The surface this nanobody covers on its target, a MIP18 family-like domain-containing protein from Candidatus Micrarchaeota, has three parts: an N-terminal helix mixing charged and hydrophobic side chains, a largely nonpolar stretch leading into a strand, and a more polar, partly helical patch near the C-terminus.

Target sequence: MLTKKDVVDVLMGCKDPELDADIVNLGLIYGISIAEGKDVKVTLTMTSAMCPVTSLILADAQLRLEGLPGVGKVELDLVWDPMWNPDMMSDELKYRNT

Starting nanobody: QVQLQESGGGLVQAGGSLRLSCAVSGSISSSNFMDWYRQAPGKQRELVASLINGVFALYADSVKGRFTITRDNAKNTVYLQMNSLKPEDTAVYYCHALVFPRTETGSVEDYWGQGTQVTVSS

Here is the predicted structure of the unmutated complex.
């Protein structure tokens, strides 16, 4: 049966090419639910509504999740509330240049 | 070795408050989901609250507006403030950490506490 850990593991491979960081460390993942141990829904956001690479990131995340062994339906739910801000990034990412 | 230890459970009357603590021993990355789960007798374990990267909190609908998850980085401790408690909140509460690797070659690790009993009497 799929777990939240399995989902996060594959999403760590999904990067925002503009920011050179994965969407998990960027704080873009707002929720993960798994129904019947197989049907995955990920609630996520982007760094801005004007992000030019949004469709690429969503497609990459979709494909990675669809590659999970035994996965059923995969749904990505793009939301804008709350709005992302830089404080949502992991400390390691926020302070990598200091 | 990382260990999670819950405390702060006990018996409380309906309408009361408790604060649970989850002390993290050992060294973990700052990138994590720190979660509280609960399990009532005869029921499956359910997610109560999640603190993402120490900053952003999400809650189950059944506790929204009554429970608050917070983190004290200096004490390496996560809290669950439980207000307006109801008998249906009676359960064993578990702390859970999903800890993200900093490198591409690492993998996510998960850790569970032993649980703390919360009993809400009417």
């Amino acid at each position: 049966m799929l777990t939240k850990k399995d989902v996060v593991d594959v999403l760590m491979g999904c990067k925002d090419p503009e920011l050179d960081a994965d969407i998990v460390n960027l704080g873009l993942i707002y929720g993960i639910s798994i129904a019947e141990g197989k049907d995955v829904k990920v609630t996520l956001t982007m760094t801005s509504a004007m992000c030019p690479v949004t469709s690429l990131i969503l497609a990459d995340a979709q494909l990675r999740l669809e590659g999970l062994p035994g996965v059923g339906k995969v749904e990505l739910d793009l939301v804008w509330d709350p709005m992302w801000n830089p404080d949502m990034m992991s400390d390691e990412l926020k302070y990598r240049n200091t | 070795q990382v260990q999670l230890q819950e405390s702060g459970g006990g018996l409380v009357q309906a309408g009361g408050s408790l604060r649970l603590s989850c002390a993290v021993s050992g060294s973990i990355s700052s990138s994590n989901f720190m979660d509280w789960y609960r399990q009532a007798p005869g029921k499956q374990r359910e997610l109560v609250a999640s603190l993402i990267n120490g900053v952003f909190a999400l809650y189950a609908d059944s506790v929204k507006g009554r429970f608050t998850i917070t983190r004290d980085n200096a004490k390496n401790t996560v809290y669950l403030q439980m207000n307006s408690l109801k008998p249906e909140d009676t359960a064993v509460y578990y702390c859970h950490a999903l800890v993200f690797p900093r490198t591409e070659t690492g993998s996510v690790e998960d850790y569970w506490g032993q649980g703390t009993q919360v009993t809400v009497s009417s």

At the outset, CDR3 lies along the target helix, over Lys4, Lys5, Val8 and Met12. CDR2 covers target Tyr30 and Met88, while CDR1 reaches both target Lys4 and Ser90. Numbering is sequential along each chain, with no antibody scheme. Nothing here is measured in a lab: structures and outcomes alike are computed.

## Mutant 1: Leu98→Val

Binder Leu98, in CDR3, rests against target Lys4, Lys5 and Val8. Next to the starting design, the Leu98→Val mutant is predicted to bind far better.

Valine still meets target Lys4 and Val8. Binder Phe100 and Pro101 now reach target Asn25, although binder Val108 loses its backbone hydrogen bond to target Asp9. In these surroundings, the shorter side chain probably lets the loop settle more comfortably. Val98 is carried forward.

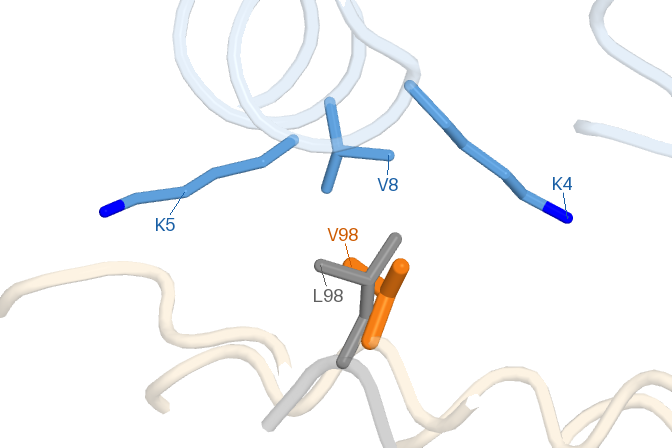
Leu98→Val, with the old side chain gray, the new one orange, and target Lys4, Lys5 and Val8 blue. Only one of the repeated predictions is pictured each time, with dashes for its possible hydrogen bonds; the discussion ignores those that don't recur across predictions.

## Mutant 2: Asn32→Tyr

Binder Asn32, in CDR1, has no consistent partner on the target. With Asn32→Tyr, the nanobody is expected to bind much less strongly than the best design so far.

The ring reaches target Val24, but binder Pro101 loses its backbone hydrogen bond to target Asn25, and binder Arg102 leaves target Glu92. Added alone, the bulk seems to disturb CDR3.

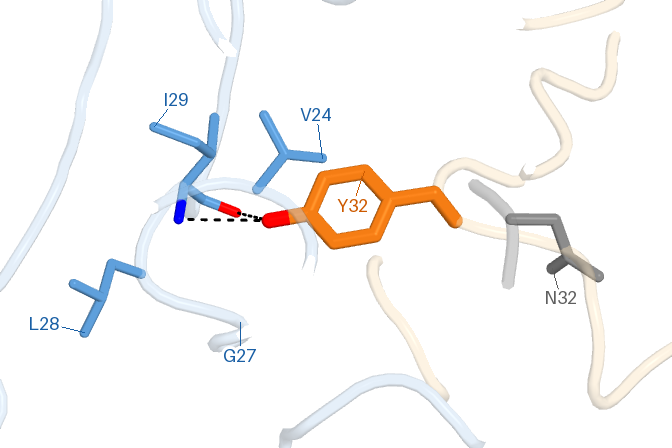
Asn32→Tyr beside target Val24, Gly27, Leu28 and Ile29.

## Mutant 3: Asn53→Ser + Glu104→Asp + Val108→Glu

In CDR2, Asn53 hydrogen-bonds to the backbone of target Met88. In CDR3, Glu104 pairs with target Lys15, and Val108 lies on target Lys5, Val8 and Asp9. The prediction is that these mutations greatly weaken binding.

No reliable bound arrangement emerges. Shortening two polar side chains and placing an acid near target Asp9 could each contribute.

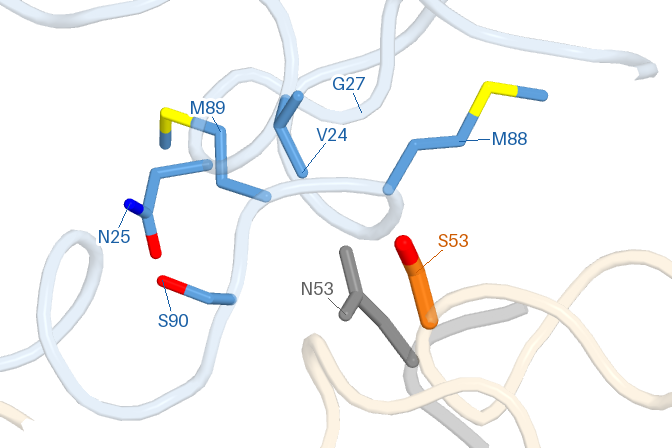
Asn53→Ser near target Asn25, Met88 and Ser90.

## Mutant 4: Asn53→Gln + Val98→Glu + Arg102→Gln

Binder Asn53 contacts target Met88 and Ser90, Val98 touches target Lys4 and Val8, and Arg102 in CDR3 meets target Asn25, Glu92 and Arg96. Against the best design so far, this mutant is modelled to bind far worse.

Its position on the target is uncertain. A carboxylate against target Val8 looks costly, but I cannot separate that from the other changes.

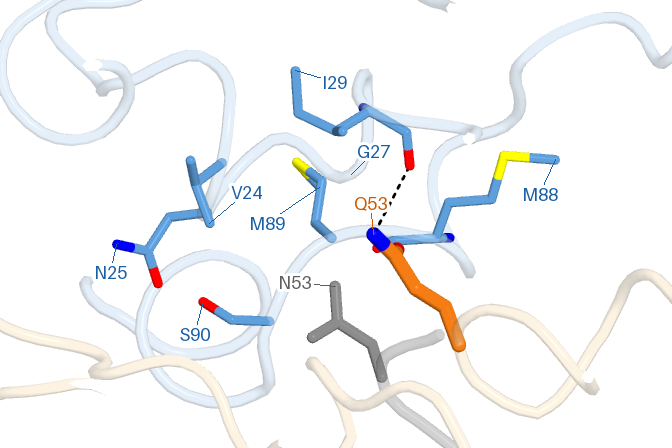
Asn53→Gln near target Ile29, Met88 and Ser90.

## Mutant 5: Val55→Arg

Binder Val55, in CDR2, only grazes target Asp87 and Lys94. If it becomes arginine, the nanobody is predicted to bind much less strongly.

Arg55 forms a salt bridge with target Asp91 and hydrogen-bonds to the target backbone at Asp87 and Met89, but also approaches target Lys94. In this setting, repulsion and the cost of shedding water may outweigh the new bonds.

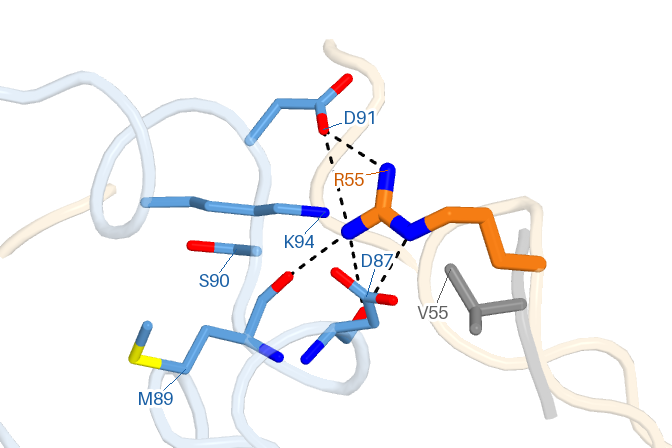
Val55→Arg with target Asp87, Met89, Asp91 and Lys94.

## Mutant 6: Ser30→Arg + Gly106→Leu + Val108→Thr

Binder Ser30, in CDR1, hydrogen-bonds to target Asp91. In CDR3, Gly106 makes no lasting contact and Val108 sits on the N-terminal helix. The computed effect of the three mutations is much weaker binding.

The complex is too uncertain to read. Losing a flexible glycine or putting a hydroxyl against target Val8 might hurt, as might the bulky arginine.

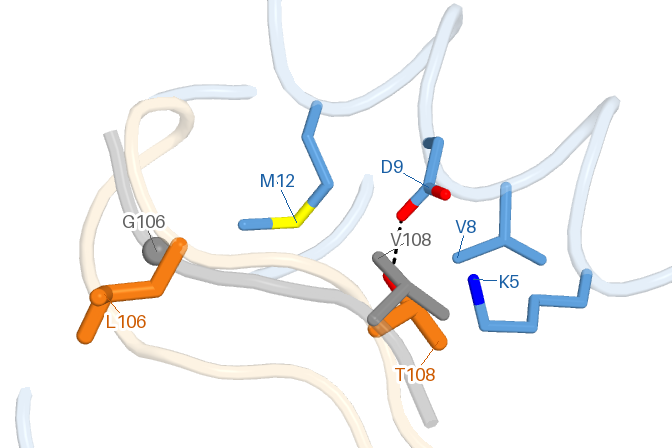
Val108→Thr and Gly106→Leu along target Lys5, Val8, Asp9 and Met12.

## Mutant 7: Ser29→Phe + Phe33→Leu + Pro101→Leu

In CDR1, Ser29 brushes target Glu92, and Phe33 lies against target Lys4, Val8 and Ile29. Binder Pro101 contacts target Met12 and Asn25. Compared with the best design so far, this mutant is expected to bind far worse.

There is no trustworthy placement to inspect. Removing proline may loosen CDR3, though no single mutation can be blamed.

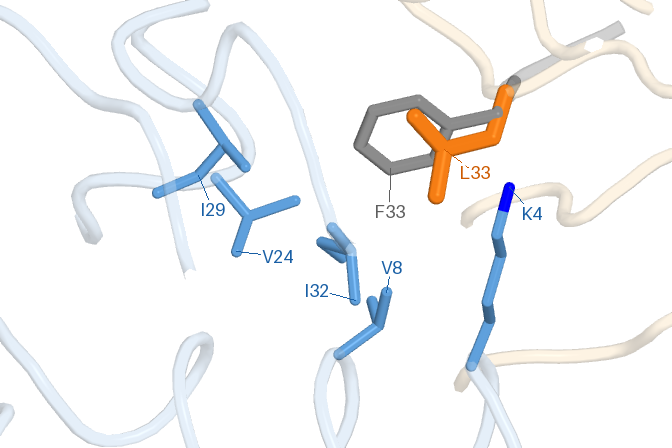
Phe33→Leu among target Lys4, Val8, Ile29 and Ile32.

## Mutant 8: Glu104→Ser

Binder Glu104 leans on target Met12 and forms a salt bridge with target Lys15. With serine here, the nanobody is predicted to bind much less strongly.

The mutant finds no well-defined seat. Serine lacks both the reach and the charge for the bridge, which plausibly tethers CDR3 in this version of the binder.

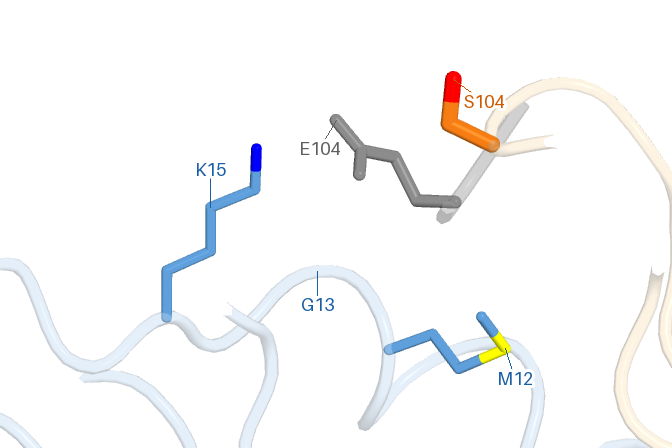
Glu104→Ser, laid onto the earlier design's pose, with target Met12, Gly13 and Lys15.

## Mutant 9: Ser29→Arg

Binder Ser29 sits at the rim, just within reach of target Glu92. The expectation is that Ser29→Arg sharply weakens binding.

Arginine gains a salt bridge with that glutamate, and binder Val55 settles against target Met88. These contacts do not explain the loss.

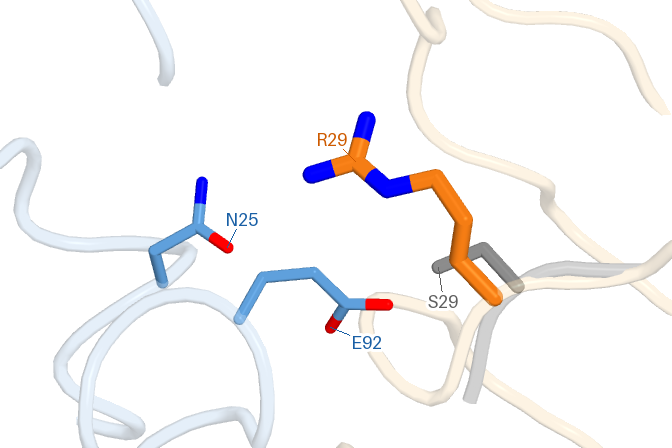
Ser29→Arg near target Asn25 and Glu92.

## Mutant 10: Val55→Ile

Binder Val55 makes only glancing contact with target Asp87 and Lys94. Beside the best design so far, the isoleucine mutant is computed to bind far worse.

Ile55 merely skims target Met88. Binder Ser31 replaces Asn53 against target Ser90, and binder Pro101 loses its bond to target Asn25, suggesting that the extra carbon shifts how the nanobody sits.

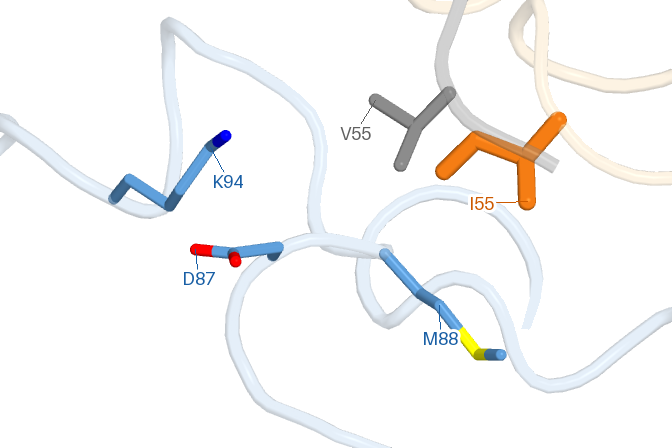
Val55→Ile with target Asp87, Met88 and Lys94.

## Mutant 11: Ser30→Asn + Ser31→Thr + Thr103→Glu

Binder Ser30 and Ser31 hydrogen-bond to target Asp91 and Glu92 respectively, while Thr103 in CDR3 grazes target Met12. So mutated, the nanobody is expected to bind much less strongly.

Both hydrogen bonds disappear, Thr31 rests on target Ser90, and binder Phe100 leaves target Met12 and Asn25. The combination appears to unseat parts of two loops.

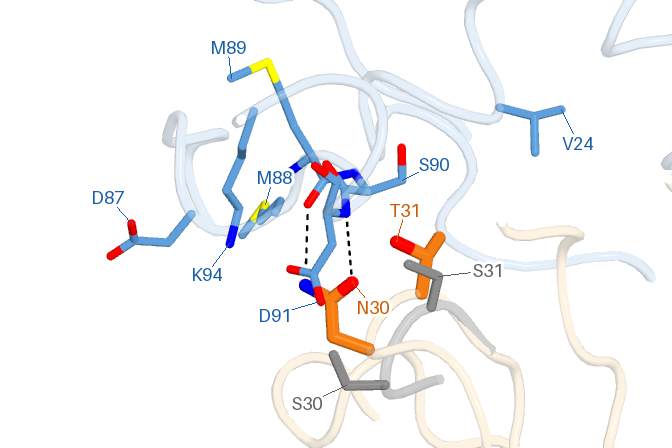
Ser31→Thr and Ser30→Asn near target Ser90 and Asp91, with the old binder laid onto the new pose.

## Mutant 12: Ser31→Asn

Here binder Ser31, with its hydrogen bond to target Glu92, changes alone. The prediction is that Ser31→Asn greatly weakens binding.

No dependable contacts can be assigned. I suspect a small hydroxyl fits here in a way the larger amide cannot.

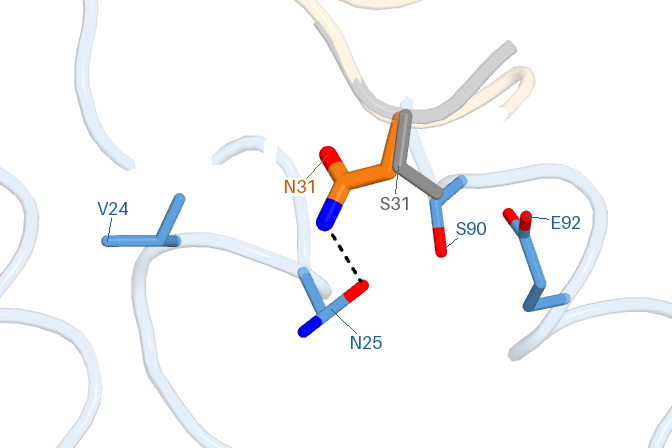
Ser31→Asn among target Val24, Asn25, Ser90 and Glu92.

## Mutant 13: Ser31→Glu

The same binder serine, facing target Glu92, now becomes an acid. Relative to the best design so far, this mutant is predicted to bind far worse.

Its placement is again unresolved. Charge repulsion may add to the size problem suggested by asparagine.

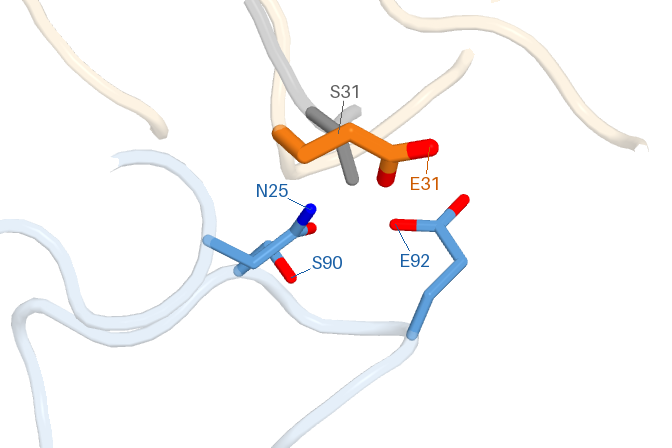
Ser31→Glu, laid onto the earlier design's pose, with target Asn25, Ser90 and Glu92.

## Mutant 14: Asn53→Met

Binder Asn53 bonds to the backbone of target Met88 and rests on target Ser90. With methionine instead, the nanobody is modelled to bind much less strongly.

No convincing complex forms. Methionine's side chain cannot donate that hydrogen bond. The serine and glutamine mutants, though they carry other changes, also fit a need for asparagine's particular geometry.

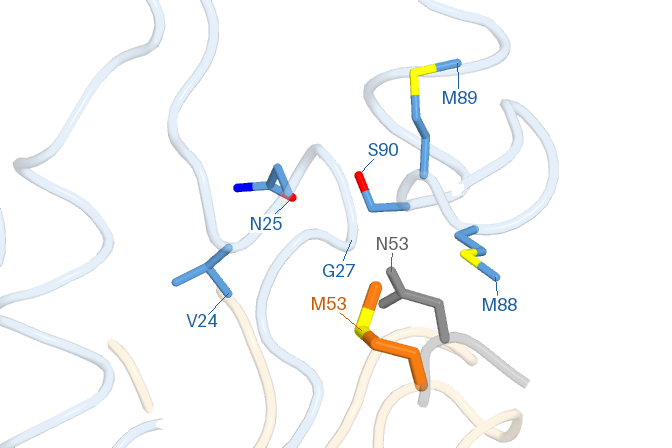
Asn53→Met near target Met88, Met89 and Ser90.

## Mutant 15: Asn32→Tyr + Val55→Arg + Ser107→Lys

Binder Asn32 and CDR3's Ser107 have no regular target partners, and Val55 brushes target Asp87 and Lys94. The computed result is that these mutations together strengthen binding.

Tyr32 now lies against target Val24, Gly27 and Ile29, hydrogen-bonding to the backbone of the last. Arg55 makes its two bonds to the target backbone and bridges both target Asp87 and Asp91, though still close to target Lys94. Lys107 meets target Asp9. Elsewhere, binder Tyr37 gains a hydrogen bond to target Lys4, while binder Ser30 loses its bond to target Asp91.

Tyr32 and Arg55 each fare badly alone, so they may accommodate one another or depend on Lys107. All three are carried forward.

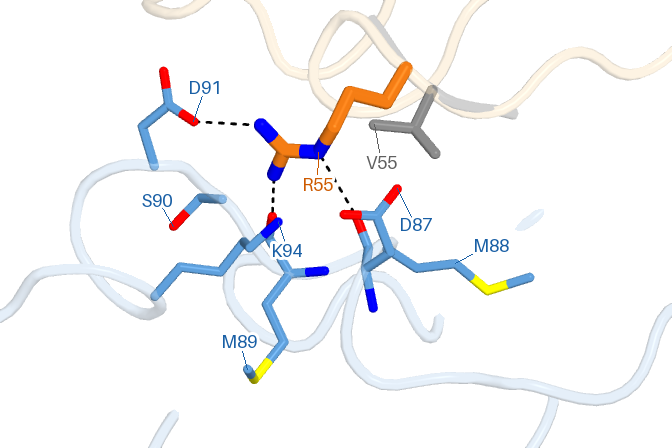
Val55→Arg among target Asp87, Met89, Asp91 and Lys94.

## Mutant 16: Phe33→Ala + Val98→Leu + Glu104→Ser

In the updated binder, Phe33 touches target Lys4, Val8 and Ile32, Val98 touches target Lys5 and Val8, and Glu104 has no steady partner. Next to the best design so far, this mutant is predicted to bind about equally well, and it is not kept.

Ala33 loses contact, but binder Tyr32 shifts from target Ile29 to Val8, and Leu98 reaches target Lys4. Removing the ring may make room for leucine, and Ser104 is probably tolerated because the salt bridge is already gone.

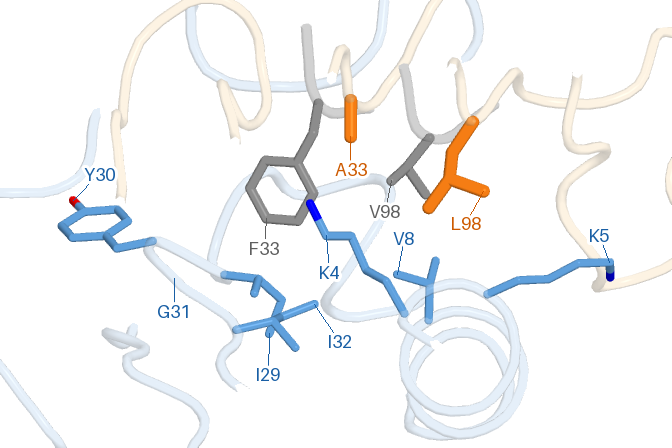
Val98→Leu and Phe33→Ala with target Lys4, Lys5, Val8 and Ile32.

## Mutant 17: Phe33→Ala + Glu104→Ser + Asp110→Glu

The same changes at binder Phe33 and Glu104 now accompany one at Asp110, a CDR3 residue that forms a salt bridge with target Lys5. With all three, the nanobody is expected to bind much less strongly.

The bound geometry is unclear. The longer acid is my main suspect, since it could misplace the charge, but this mutant also differs from the previous one at binder position 98.

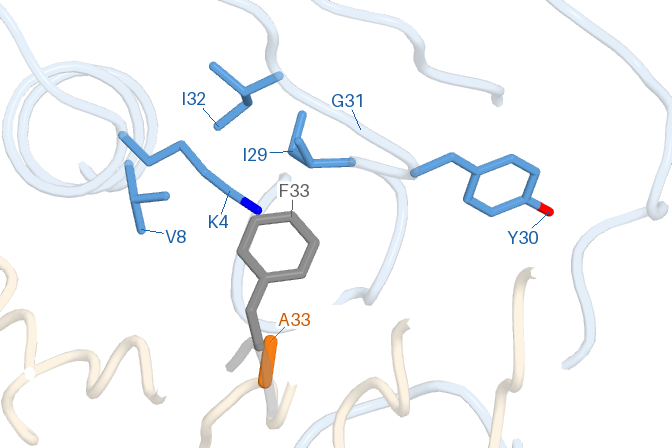
Phe33→Ala, laid onto the earlier design's pose, with target Lys4, Val8 and Ile32.

## Mutant 18: Asp35→Thr + Leu58→His + Lys107→Asp

Binder Asp35, in CDR1, pairs with target Lys4. Leu58, in CDR2, covers target Tyr30 and Pro82, and Lys107 touches target Asp9. The prediction is that this combination severely weakens binding.

No credible arrangement is found. A lost salt bridge, a more polar side chain on a hydrophobic patch, and an acid facing another acid are all plausible causes.

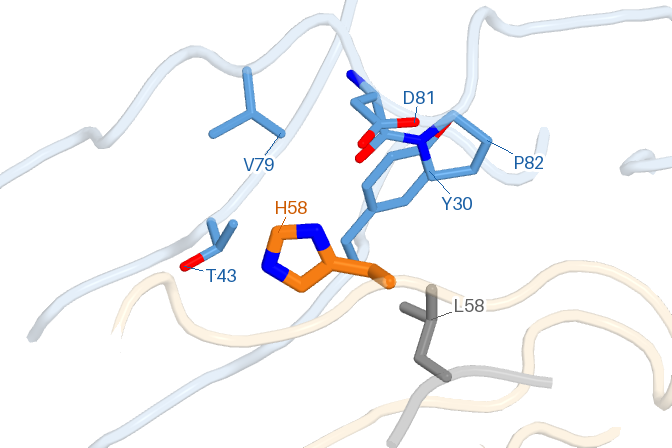
Leu58→His near target Tyr30, Asp81 and Pro82.

## Mutant 19: Phe33→Ala

Binder Phe33, lying against target Lys4, Val8 and Ile32, is now trimmed alone. Compared with the best design so far, the mutant is modelled to bind about as well, and Phe33 stays.

Alanine scarcely reaches target Lys4. Binder Tyr32 again trades target Gly27 and Ile29 for Val8, binder Ser50 bonds to target Lys4, and binder Ile52 meets target Gly31. The neighbours apparently make up for the missing ring.

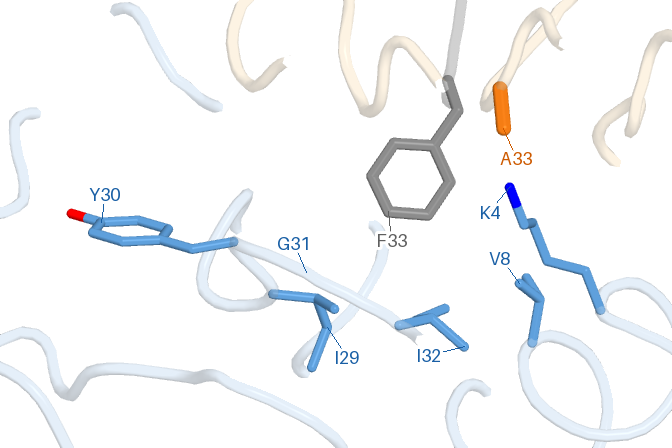
Phe33→Ala with target Lys4, Val8, Ile29 and Gly31.

## What this target wants

The best design overall is mutant 15, carrying Asn32→Tyr + Val55→Arg + Leu98→Val + Ser107→Lys relative to the start. It is predicted to bind far better than the starting nanobody, with a confidently modelled interface.

Final sequence: QVQLQESGGGLVQAGGSLRLSCAVSGSISSSYFMDWYRQAPGKQRELVASLINGRFALYADSVKGRFTITRDNAKNTVYLQMNSLKPEDTAVYYCHAVVFPRTETGKVEDYWGQGTQVTVSS

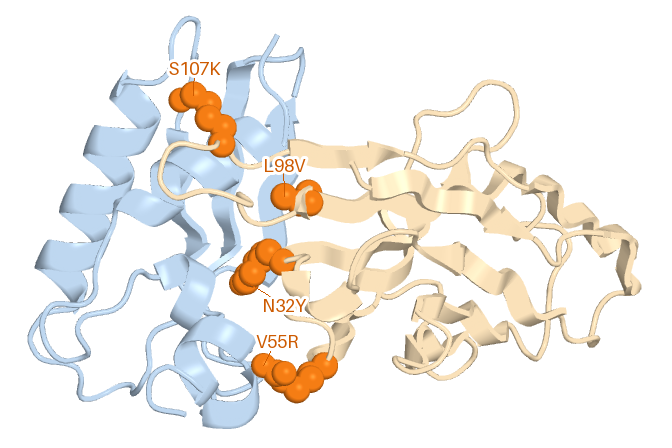
The final complex, with the target pale blue, the binder pale orange and the side chains that differ from the start as orange spheres.

Along the N-terminal helix, the predictions favor hydrophobic side chains bordered by acids. Binder Val98, Phe100, Pro101 and Val108 cover target Val8 and Met12, while binder Asp35 pairs with target Lys4, and binder Glu109 and Asp110 with target Lys5. The compact Val98 is the only change that improves predicted binding on its own.

Over the central stretch, they favor nonpolar cover, with binder Ile52 and Leu58 on target Tyr30. At the C-terminal patch, they favor binder Phe56 against target Met88, and hydrogen-bond donors for the target backbone, supplied by Asn53 and Arg55. That arginine, like Tyr32 against target Val24 and Ile29, is favored only in the trio completed by Lys107.

The predictions argue against replacing binder Asn53 or enlarging Ser31 and, less directly, against altering Val108 or the acids facing the target's lysines. Other positions depend on their setting: binder Phe33 is dispensable in the final design, and Glu104 seems to matter while it reaches target Lys15. An extra salt bridge at the rim is not enough to improve predicted binding, so each new contact is best judged by how all three loops sit together.